# Replacing residues in a nanobody against diphthamide biosynthesis protein 3

Target, diphthamide biosynthesis protein 3 from Debaryomyces hansenii: METIYDEIEIEDFTFDPVTQLFQYPCPCGDRFAVSIDDLNDGEDIAVCPSCSLMVKVIFEPEDLQEYYDEI

Starting nanobody: QVQLVESGGGLVQTGGSLRLSCAASGRTSDIYTEGWFRQAPGKEREFVSSISVSRGTTFYANSVKGRFTISRDNAKNTVYLQMNSLKAEDTAVYYCAAIVPIGDDYRRSDFEYYWGQGTQVTVSS

Co-folded model of the target and the binder:
């Protein structure tokens, strides 16, 4: 059983195409982060490296396709 | 530290093509993402394209989608930007960038950016 601080829909994350990370503000002042590559590999947990809190990323696999440029 | 050297810029007519190269040296194993940015005179530098080192995942600015292709040769530590169907608005100095996480964990927000000297691309009609 994972200890999940919250469940956050992917559209509430900020995506940065330079770093290729989805990020969401953590209460500790840092950011939860997970890469689009990790989400495609089946990960659905974003982790805050400063405080160890975790959030579940709510998305369907097709939600990721809008971030990619090519068919 | 990482050193980047761009090449391949020049003068080309509208509709033409150019291929930019960016050779990386130094601590290249630390690079997480590489990419291209550009800056036209009097404007802010803007994102053009990125490629992840691990999976080769690519992203593009909307203004270049379908015309530009980023790729990487891992054996040469070299990133390329193939620019096709060039337009006057593509005229700019193009900069290669390497993005390196400050710590071991890429999920921190802090990154160091390493830049090349830039290469001029001029598109004339």
């Amino acid at each position: 059983m994972e200890t999940i601080y919250d469940e956050i829909e992917i559209e509430d994350f900020t995506f940065d195409p330079v770093t290729q990370l989805f990020q969401y503000p953590c209460p500790c002042g840092d950011r939860f982060a997970v890469s689009i590559d990790d989400l495609n590999d089946g990960e659905d947990i974003a982790v805050c490296p400063s405080c160890s809190l975790m959030v579940k990323v709510i998305f369907e696999p097709e939600d990721l396709q809008e971030y990619y440029d090519e068919i | 530290q990482v050193q980047l050297v761009e090449s391949g810029g020049g003068l080309v007519q509208t509709g033409g093509s150019l291929r930019l190269s960016c050779a990386a040296s130094g601590r290249t194993s630390d690079i997480y993402t590489e990419g291209w940015f550009r800056q036209a005179p009097g404007k802010e530098r803007e994102f053009v394209s990125s490629i992840s080192v691990s999976r080769g995942t690519t992203f593009y600015a909307n203004s270049v989608k379908g015309r530009f292709t980023i790729s990487r040769d891992n054996a040469k530590n070299t990133v390329y930007l193939q620019m096709n169907s060039l337009k006057a608005e593509d005229t700019a100095v193009y900069y290669c960038a390497a993005i390196v996480p400050i710590g071991d964990d890429y999920r921190r927000s802090d990154f160091e950016y390493y830049w090349g000297q830039g290469t001029q691309v001029t598109v004339s009609s």

The target's site included a stretch from Phe15 to Gln23, a helix bearing the acidic Asp37, Asp38 and Asp41, and the tail from Tyr67 to Ile71. The nanobody met it with its CDR2 and CDR3 loops and nearby framework.

Every structure and binding effect here was computed, not measured. Numbering is sequential along each chain, without an antibody scheme. Each step altered the working design, the best nanobody so far; replaced residues are the nanobody's, and their contact partners are the target's.

## Step 1: Ser50Lys and Asp105Leu

Ser50 in CDR2 hydrogen-bonded to Gln20 and the Pro17 backbone; Asp105 in CDR3 had no regular partner. The variant was predicted to underperform the working design by far. No reliable binding arrangement emerged, perhaps because lysine was too long for serine's place.

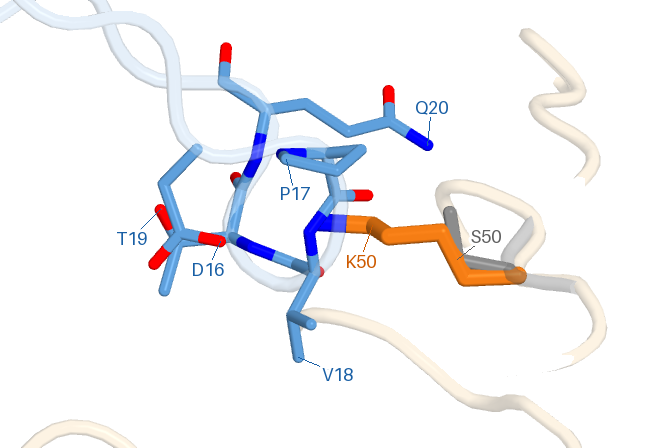
Ser50Lys overlaid on the earlier pose near target Pro17 and Gln20, with the old side chain gray, the new orange and target residues blue. These views use one predicted model apiece and draw its polar contacts as dashes; only those that persist from model to model count as bonds in the text.

## Step 2: Arg55Ser and Ser109Thr

Arg55 in CDR2 lay against Asp37 and formed a salt bridge with Asp41; Ser109 in CDR3 grazed Gln23. Predicted binding was about as strong as before, so neither replacement was kept. Ser55 hydrogen-bonded to Asp37, while Thr109 reached Asp30 and Arg31, possibly offsetting the lost bridge.

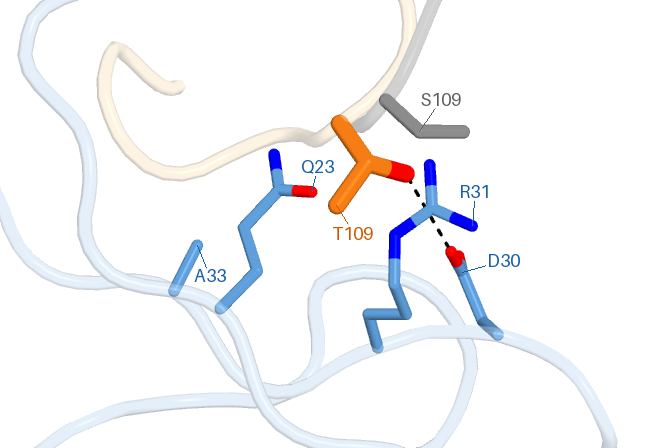
Ser109Thr with target Gln23, Asp30 and Arg31.

## Step 3: Ser52Trp and Thr58Pro

In CDR2, Ser52 hydrogen-bonded to Asp37, and Thr58 made no lasting contact. The computed verdict was an impaired binder. Its placement was uncertain; tryptophan may have crowded the acidic helix, or proline distorted the backbone.

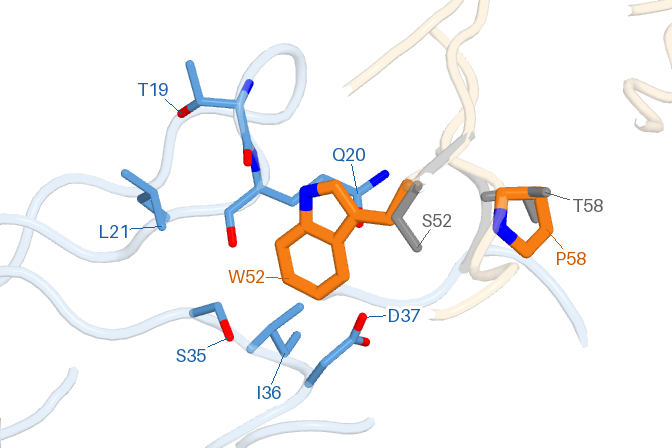
Ser52Trp and Thr58Pro overlaid on the earlier pose near target Gln20 and Asp37.

## Step 4: Ser52Arg and Thr58His

Ser52, bonded to Asp37, and the partnerless Thr58 were replaced again. This form was predicted to grip more tightly and became the working design. Arg52 formed a salt bridge with Asp37, while His58 brushed Gln20, Asp69 and Ile71. A positive charge facing the acidic helix probably helped, though the two replacements were not separated.

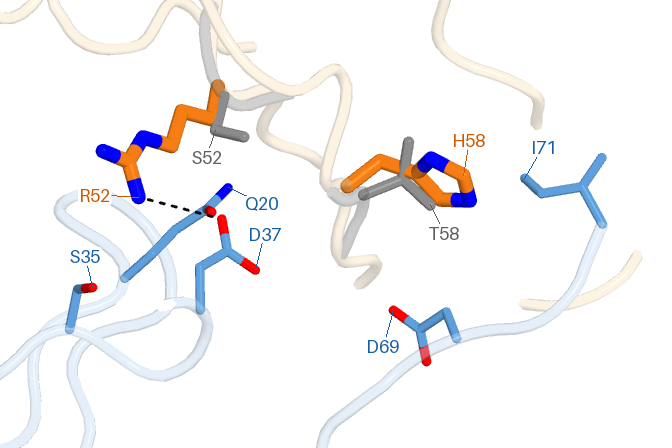
Ser52Arg and Thr58His with target Gln20, Asp37, Asp69 and Ile71.

## Step 5: Arg55Gly and His58Thr

Arg55 contacted Asp37 and Asp41, and His58 skimmed Gln20 and the tail. The pair reduced predicted affinity. Gly55 had no regular partner, and Thr58 no longer reached Ile71. Unlike serine in step 2, glycine offered Asp37 no side-chain hydrogen bond, though losing histidine may also have mattered.

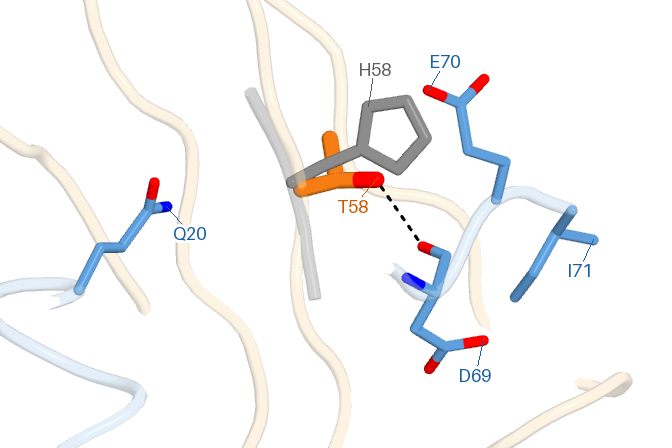
His58Thr with target Gln20, Asp69 and Ile71.

## Step 6: Ser50Gly and Ser109Pro

Ser50 bonded to Pro17 and Gln20, while Ser109 just reached Pro49. The modelled variant fell far below the working design and could not be placed reliably. Glycine removed a hydrogen-bonding hydroxyl and proline restricted CDR3; either could have been responsible.

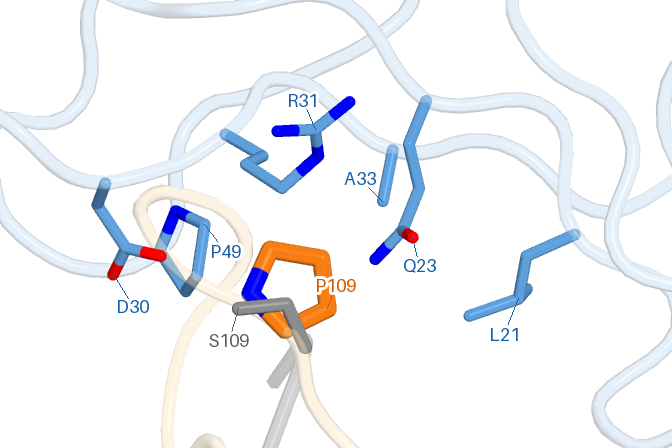
Ser109Pro overlaid on the earlier pose near target Gln23 and Pro49.

## Step 7: Thr57Asn and Arg107Met

Thr57 in CDR2 nestled among Gln20, Asp37 and Tyr68, hydrogen-bonding to Asp37 and, through its backbone, to Gln20. Arg107 in CDR3 grazed Pro49. Binding was predicted to be much weaker, and the geometry was unresolved. Asparagine perhaps could not reproduce threonine's compact fit, and methionine removed a positive charge near an acidic target.

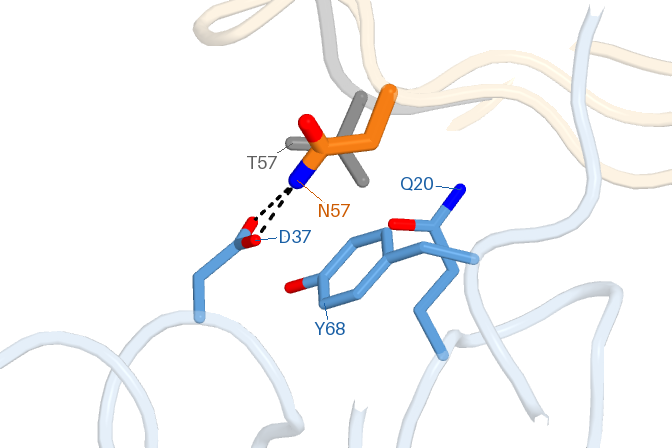
Thr57Asn with target Gln20, Asp37 and Tyr68.

## Step 8: Phe59Leu and Arg108Leu

Phe59 in CDR2 sat among Phe15, Pro17, Gln20, Ile36 and Tyr68; Arg108 in CDR3 brushed Pro49. The prediction was a poorer binder. Leu108 found Leu21, but Leu59 lost Ile36, and the nanobody's Tyr60 lost its backbone bond to Asp69. Leucine probably filled this largely hydrophobic pocket less completely.

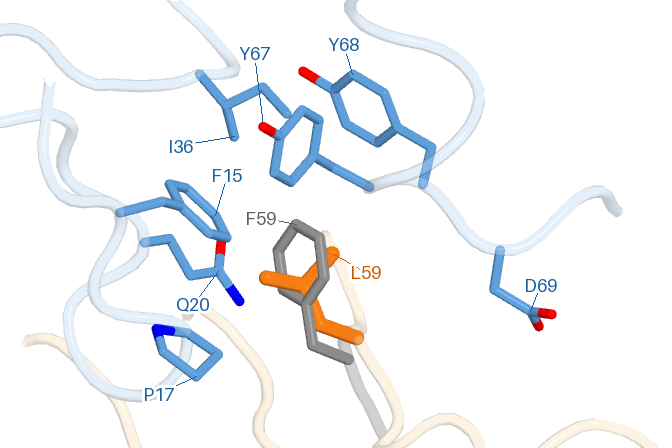
Phe59Leu with target Phe15, Pro17, Ile36 and Tyr68.

## Step 9: Thr33Val and Ser50Thr

Thr33 in CDR1 touched Gln20 and hydrogen-bonded to the Val18 backbone; Ser50 bonded to Pro17 and Gln20. The computed grip tightened, and both replacements were carried forward. Val33 made only light contact. Thr50 gave up the Gln20 bond but kept the one to Pro17 and rested against Val18, suggesting that an added methyl group suited this greasy spot.

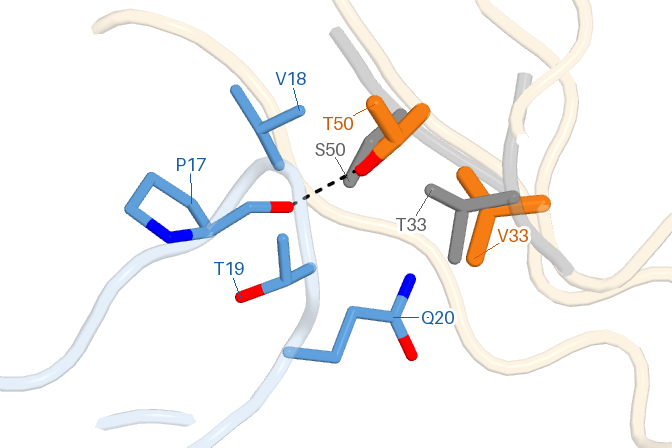
Ser50Thr and Thr33Val with target Pro17, Val18 and Gln20.

## Step 10: Tyr32Arg and Tyr106Phe

Tyr32 in CDR1 lay against Thr19 and hydrogen-bonded to its backbone. Tyr106 in CDR3 touched Ser35 and hydrogen-bonded to Asp38. Predicted affinity dropped sharply. Arg32 found no stable partner, and Phe106, lacking the hydroxyl, only skimmed Asp38. Both lost hydrogen bonds plausibly contributed.

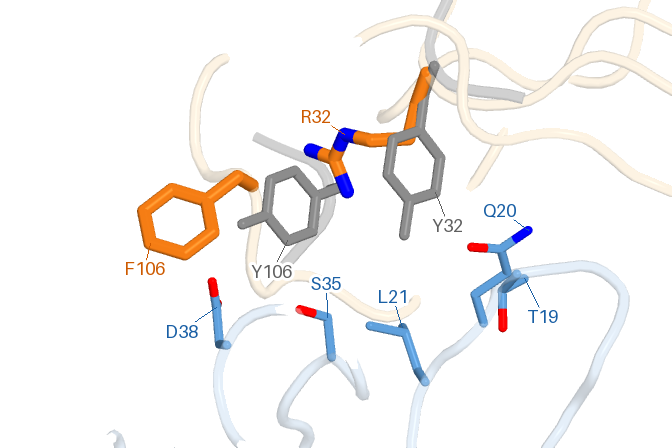
Tyr32Arg and Tyr106Phe with target Thr19, Ser35 and Asp38.

## Step 11: Tyr32Leu and Thr50Phe

Tyr32 held Thr19, while Thr50 contacted Pro17 and Val18. The variant was expected to perform far worse than the working design. No dependable complex emerged. Leucine lacked tyrosine's hydroxyl, and phenylalanine, like lysine earlier, was probably too large for position 50.

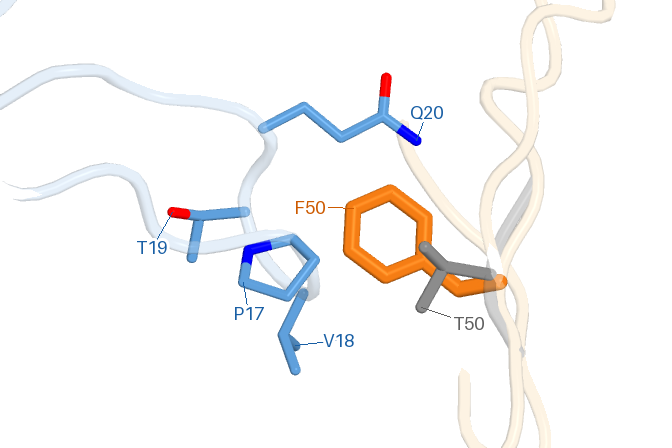
Thr50Phe overlaid on the earlier pose near target Pro17 and Val18.

## Step 12: Tyr32Met and Thr57Asp

Tyr32 engaged Thr19, and Thr57 sat among Gln20, Asp37 and Tyr68. Modelled binding was far weaker, with no trustworthy placement. Aspartate would have put a negative charge beside the target's Asp37, a likely repulsion, while methionine could not supply tyrosine's ring or hydroxyl.

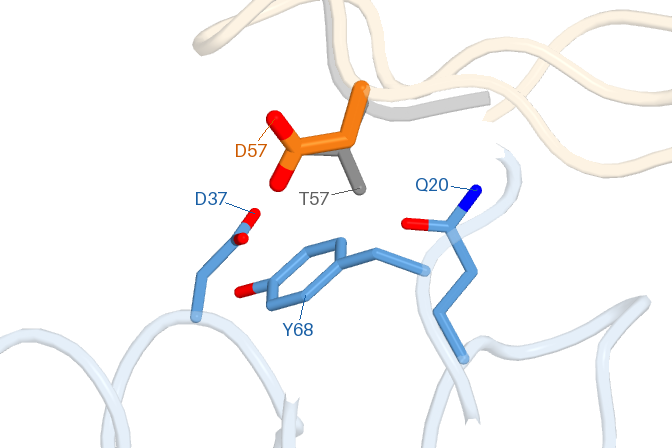
Thr57Asp overlaid on the earlier pose near target Gln20, Asp37 and Tyr68.

## Step 13: Ser109Gly and Tyr113Phe

In CDR3, Ser109 now hydrogen-bonded to Gln23, and Tyr113 leaned on Val18. The computed verdict was an improved binder, which became the working design. Gly109 only brushed Leu21 and Gln23, and Phe113 kept Val18. Elsewhere, the nanobody's Val33 settled against Gln20, and its His58 against Asp69 and Ile71. The loop may have relaxed into a better fit, but the local contacts did not explain the gain.

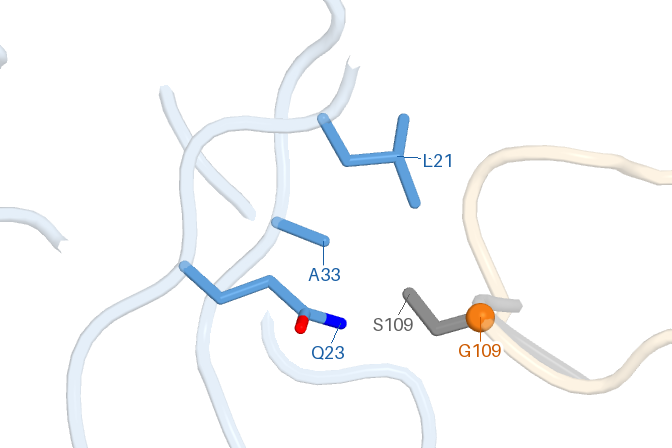
Ser109Gly with target Leu21, Gln23 and Ala33.

## Step 14: Asp104Gly and Asp110Glu

Neither CDR3 aspartate had a regular partner. This form was predicted to grip about as tightly and was not adopted. The new residues also stayed clear of the target, which probably explained the tolerance.

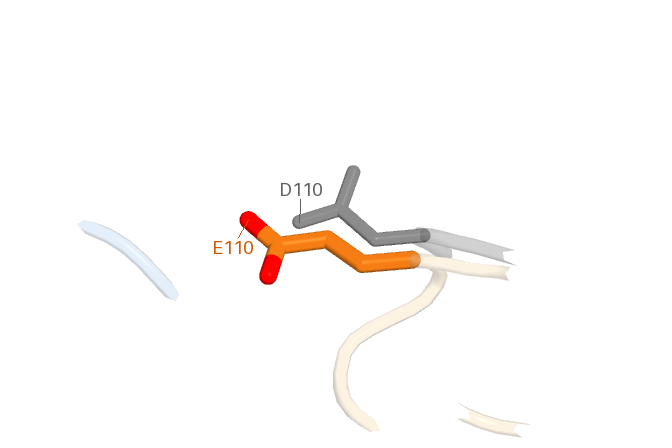
Asp110Glu, with no target residue close enough to draw.

## Step 15: Arg55Lys and Phe111Leu

Arg55 contacted Asp37 and Asp41; Phe111 in CDR3 covered Thr19 and Leu21. The pair lowered predicted affinity. Lys55 preserved arginine's contacts, including the salt bridge, whereas Leu111 lost Leu21. That made the smaller hydrophobic side chain the likelier cause.

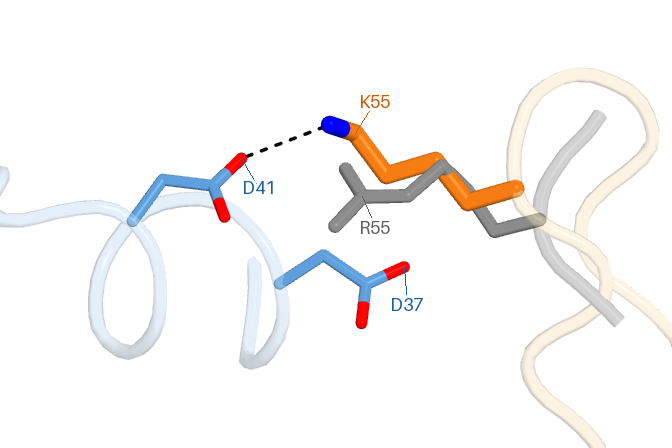
Arg55Lys with target Asp37 and Asp41.

## Step 16: Arg52Asn and Phe59Ala

Arg52 formed the salt bridge with Asp37, and Phe59 filled the pocket lined by Phe15, Ile36 and Tyr68. The variant trailed the working design by a wide predicted margin. Its position was uncertain, presumably because it lost both a complementary charge and a well-fitting ring.

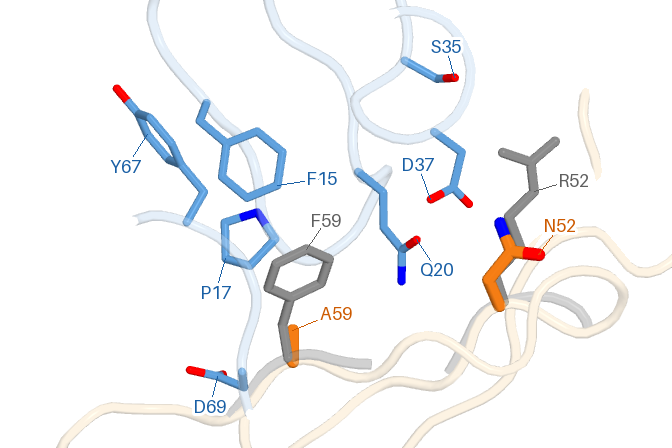
Phe59Ala and Arg52Asn overlaid on the earlier pose near target Phe15, Pro17 and Asp37.

## Step 17: Val33Thr and Arg52Ser

Val33, against Gln20, and Arg52, paired with Asp37, reverted to their starting residues. Binding was computed to be much weaker. Thr33 touched the target only lightly, and Ser52 offered a hydrogen bond in place of the salt bridge. Together with step 4, this suggested that Asp37 favored a charged partner here, though Val33 may have mattered too.

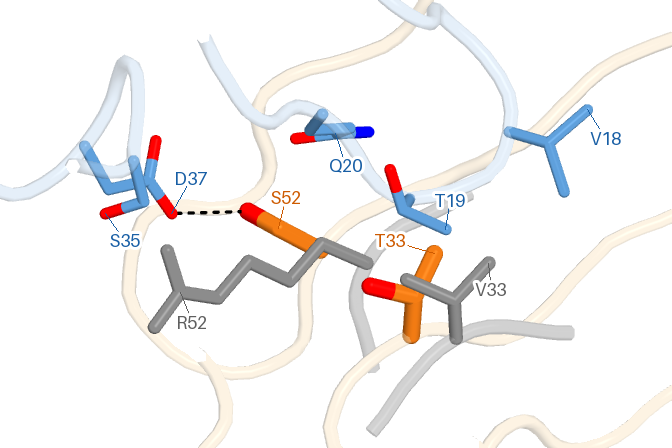
Arg52Ser and Val33Thr with target Val18, Gln20 and Asp37.

## Step 18: Phe59His and Arg108Phe

Phe59 occupied its pocket, and Arg108 rested on Pro49. The prediction was a severely impaired binder. Phe108 touched Val47 and Pro49. His59 hydrogen-bonded to Gln20 and the Tyr67 backbone but lost Ile36 and Tyr68, so polar bonds apparently could not replace hydrophobic filling.

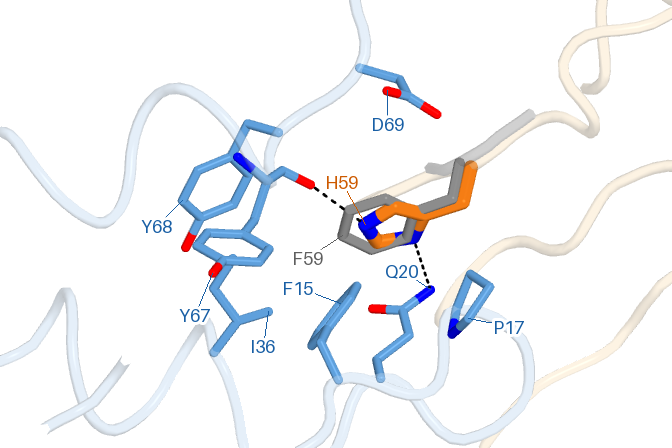
Phe59His with target Gln20, Ile36, Tyr67 and Tyr68.

## Step 19: Arg55Lys and Thr57Pro

Arg55 contacted Asp37 and Asp41, while Thr57 hydrogen-bonded to Gln20 and Asp37. The modelled grip was far looser. Lys55 again kept the salt bridge. Pro57 still touched Asp37 and Tyr68 but, with neither a backbone NH nor a hydroxyl, lost threonine's hydrogen bonds, the likely reason.

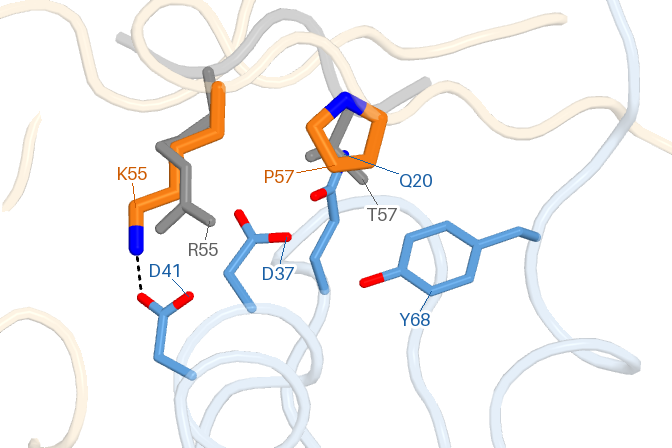
Thr57Pro and Arg55Lys with target Gln20, Asp37, Asp41 and Tyr68.

## The final design

The best design came from step 13 and carried Thr33Val, Ser50Thr, Ser52Arg, Thr58His, Ser109Gly and Tyr113Phe. It was predicted to bind far better than the start, with a confidently modelled interface.

Final nanobody: QVQLVESGGGLVQTGGSLRLSCAASGRTSDIYVEGWFRQAPGKEREFVSTIRVSRGTHFYANSVKGRFTISRDNAKNTVYLQMNSLKAEDTAVYYCAAIVPIGDDYRRGDFEFYWGQGTQVTVSS

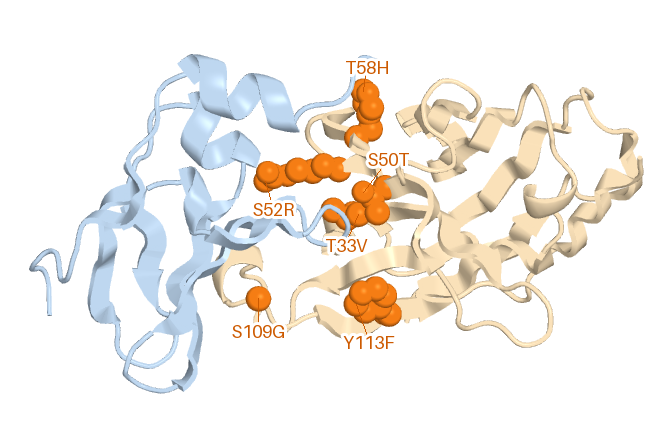
The final complex, with the target pale blue, the nanobody pale orange and side chains differing from the start as orange spheres.

## What this target wants from a binder

Because replacements came in pairs, individual preferences remained inferences. The predictions favored a hydrophobic cover for the target's Pro17 to Leu21, supplied by the nanobody's Phe37, Phe47, Ile99, Phe111 and Phe113, with Val33 beside Gln20. They favored phenylalanine at 59 in the Phe15, Ile36 and Tyr68 pocket, and small, hydroxyl-bearing threonines at 50 and 57.

The target's acidic face was best met by Arg52 at Asp37, with Arg55 reaching Asp41 and Arg107 reaching Asp38 and Glu43. Tyrosines at 32 and 106 supplied hydrogen bonds to Thr19 and Asp38, while the nanobody's His58, Tyr60 and Lys65 held the target's tail.

The predictions disfavored bulk or glycine at 50, tryptophan or small neutral residues at 52, asparagine, aspartate or proline at 57, smaller or more polar residues at 59, leucine at 111, and the loss of either tyrosine.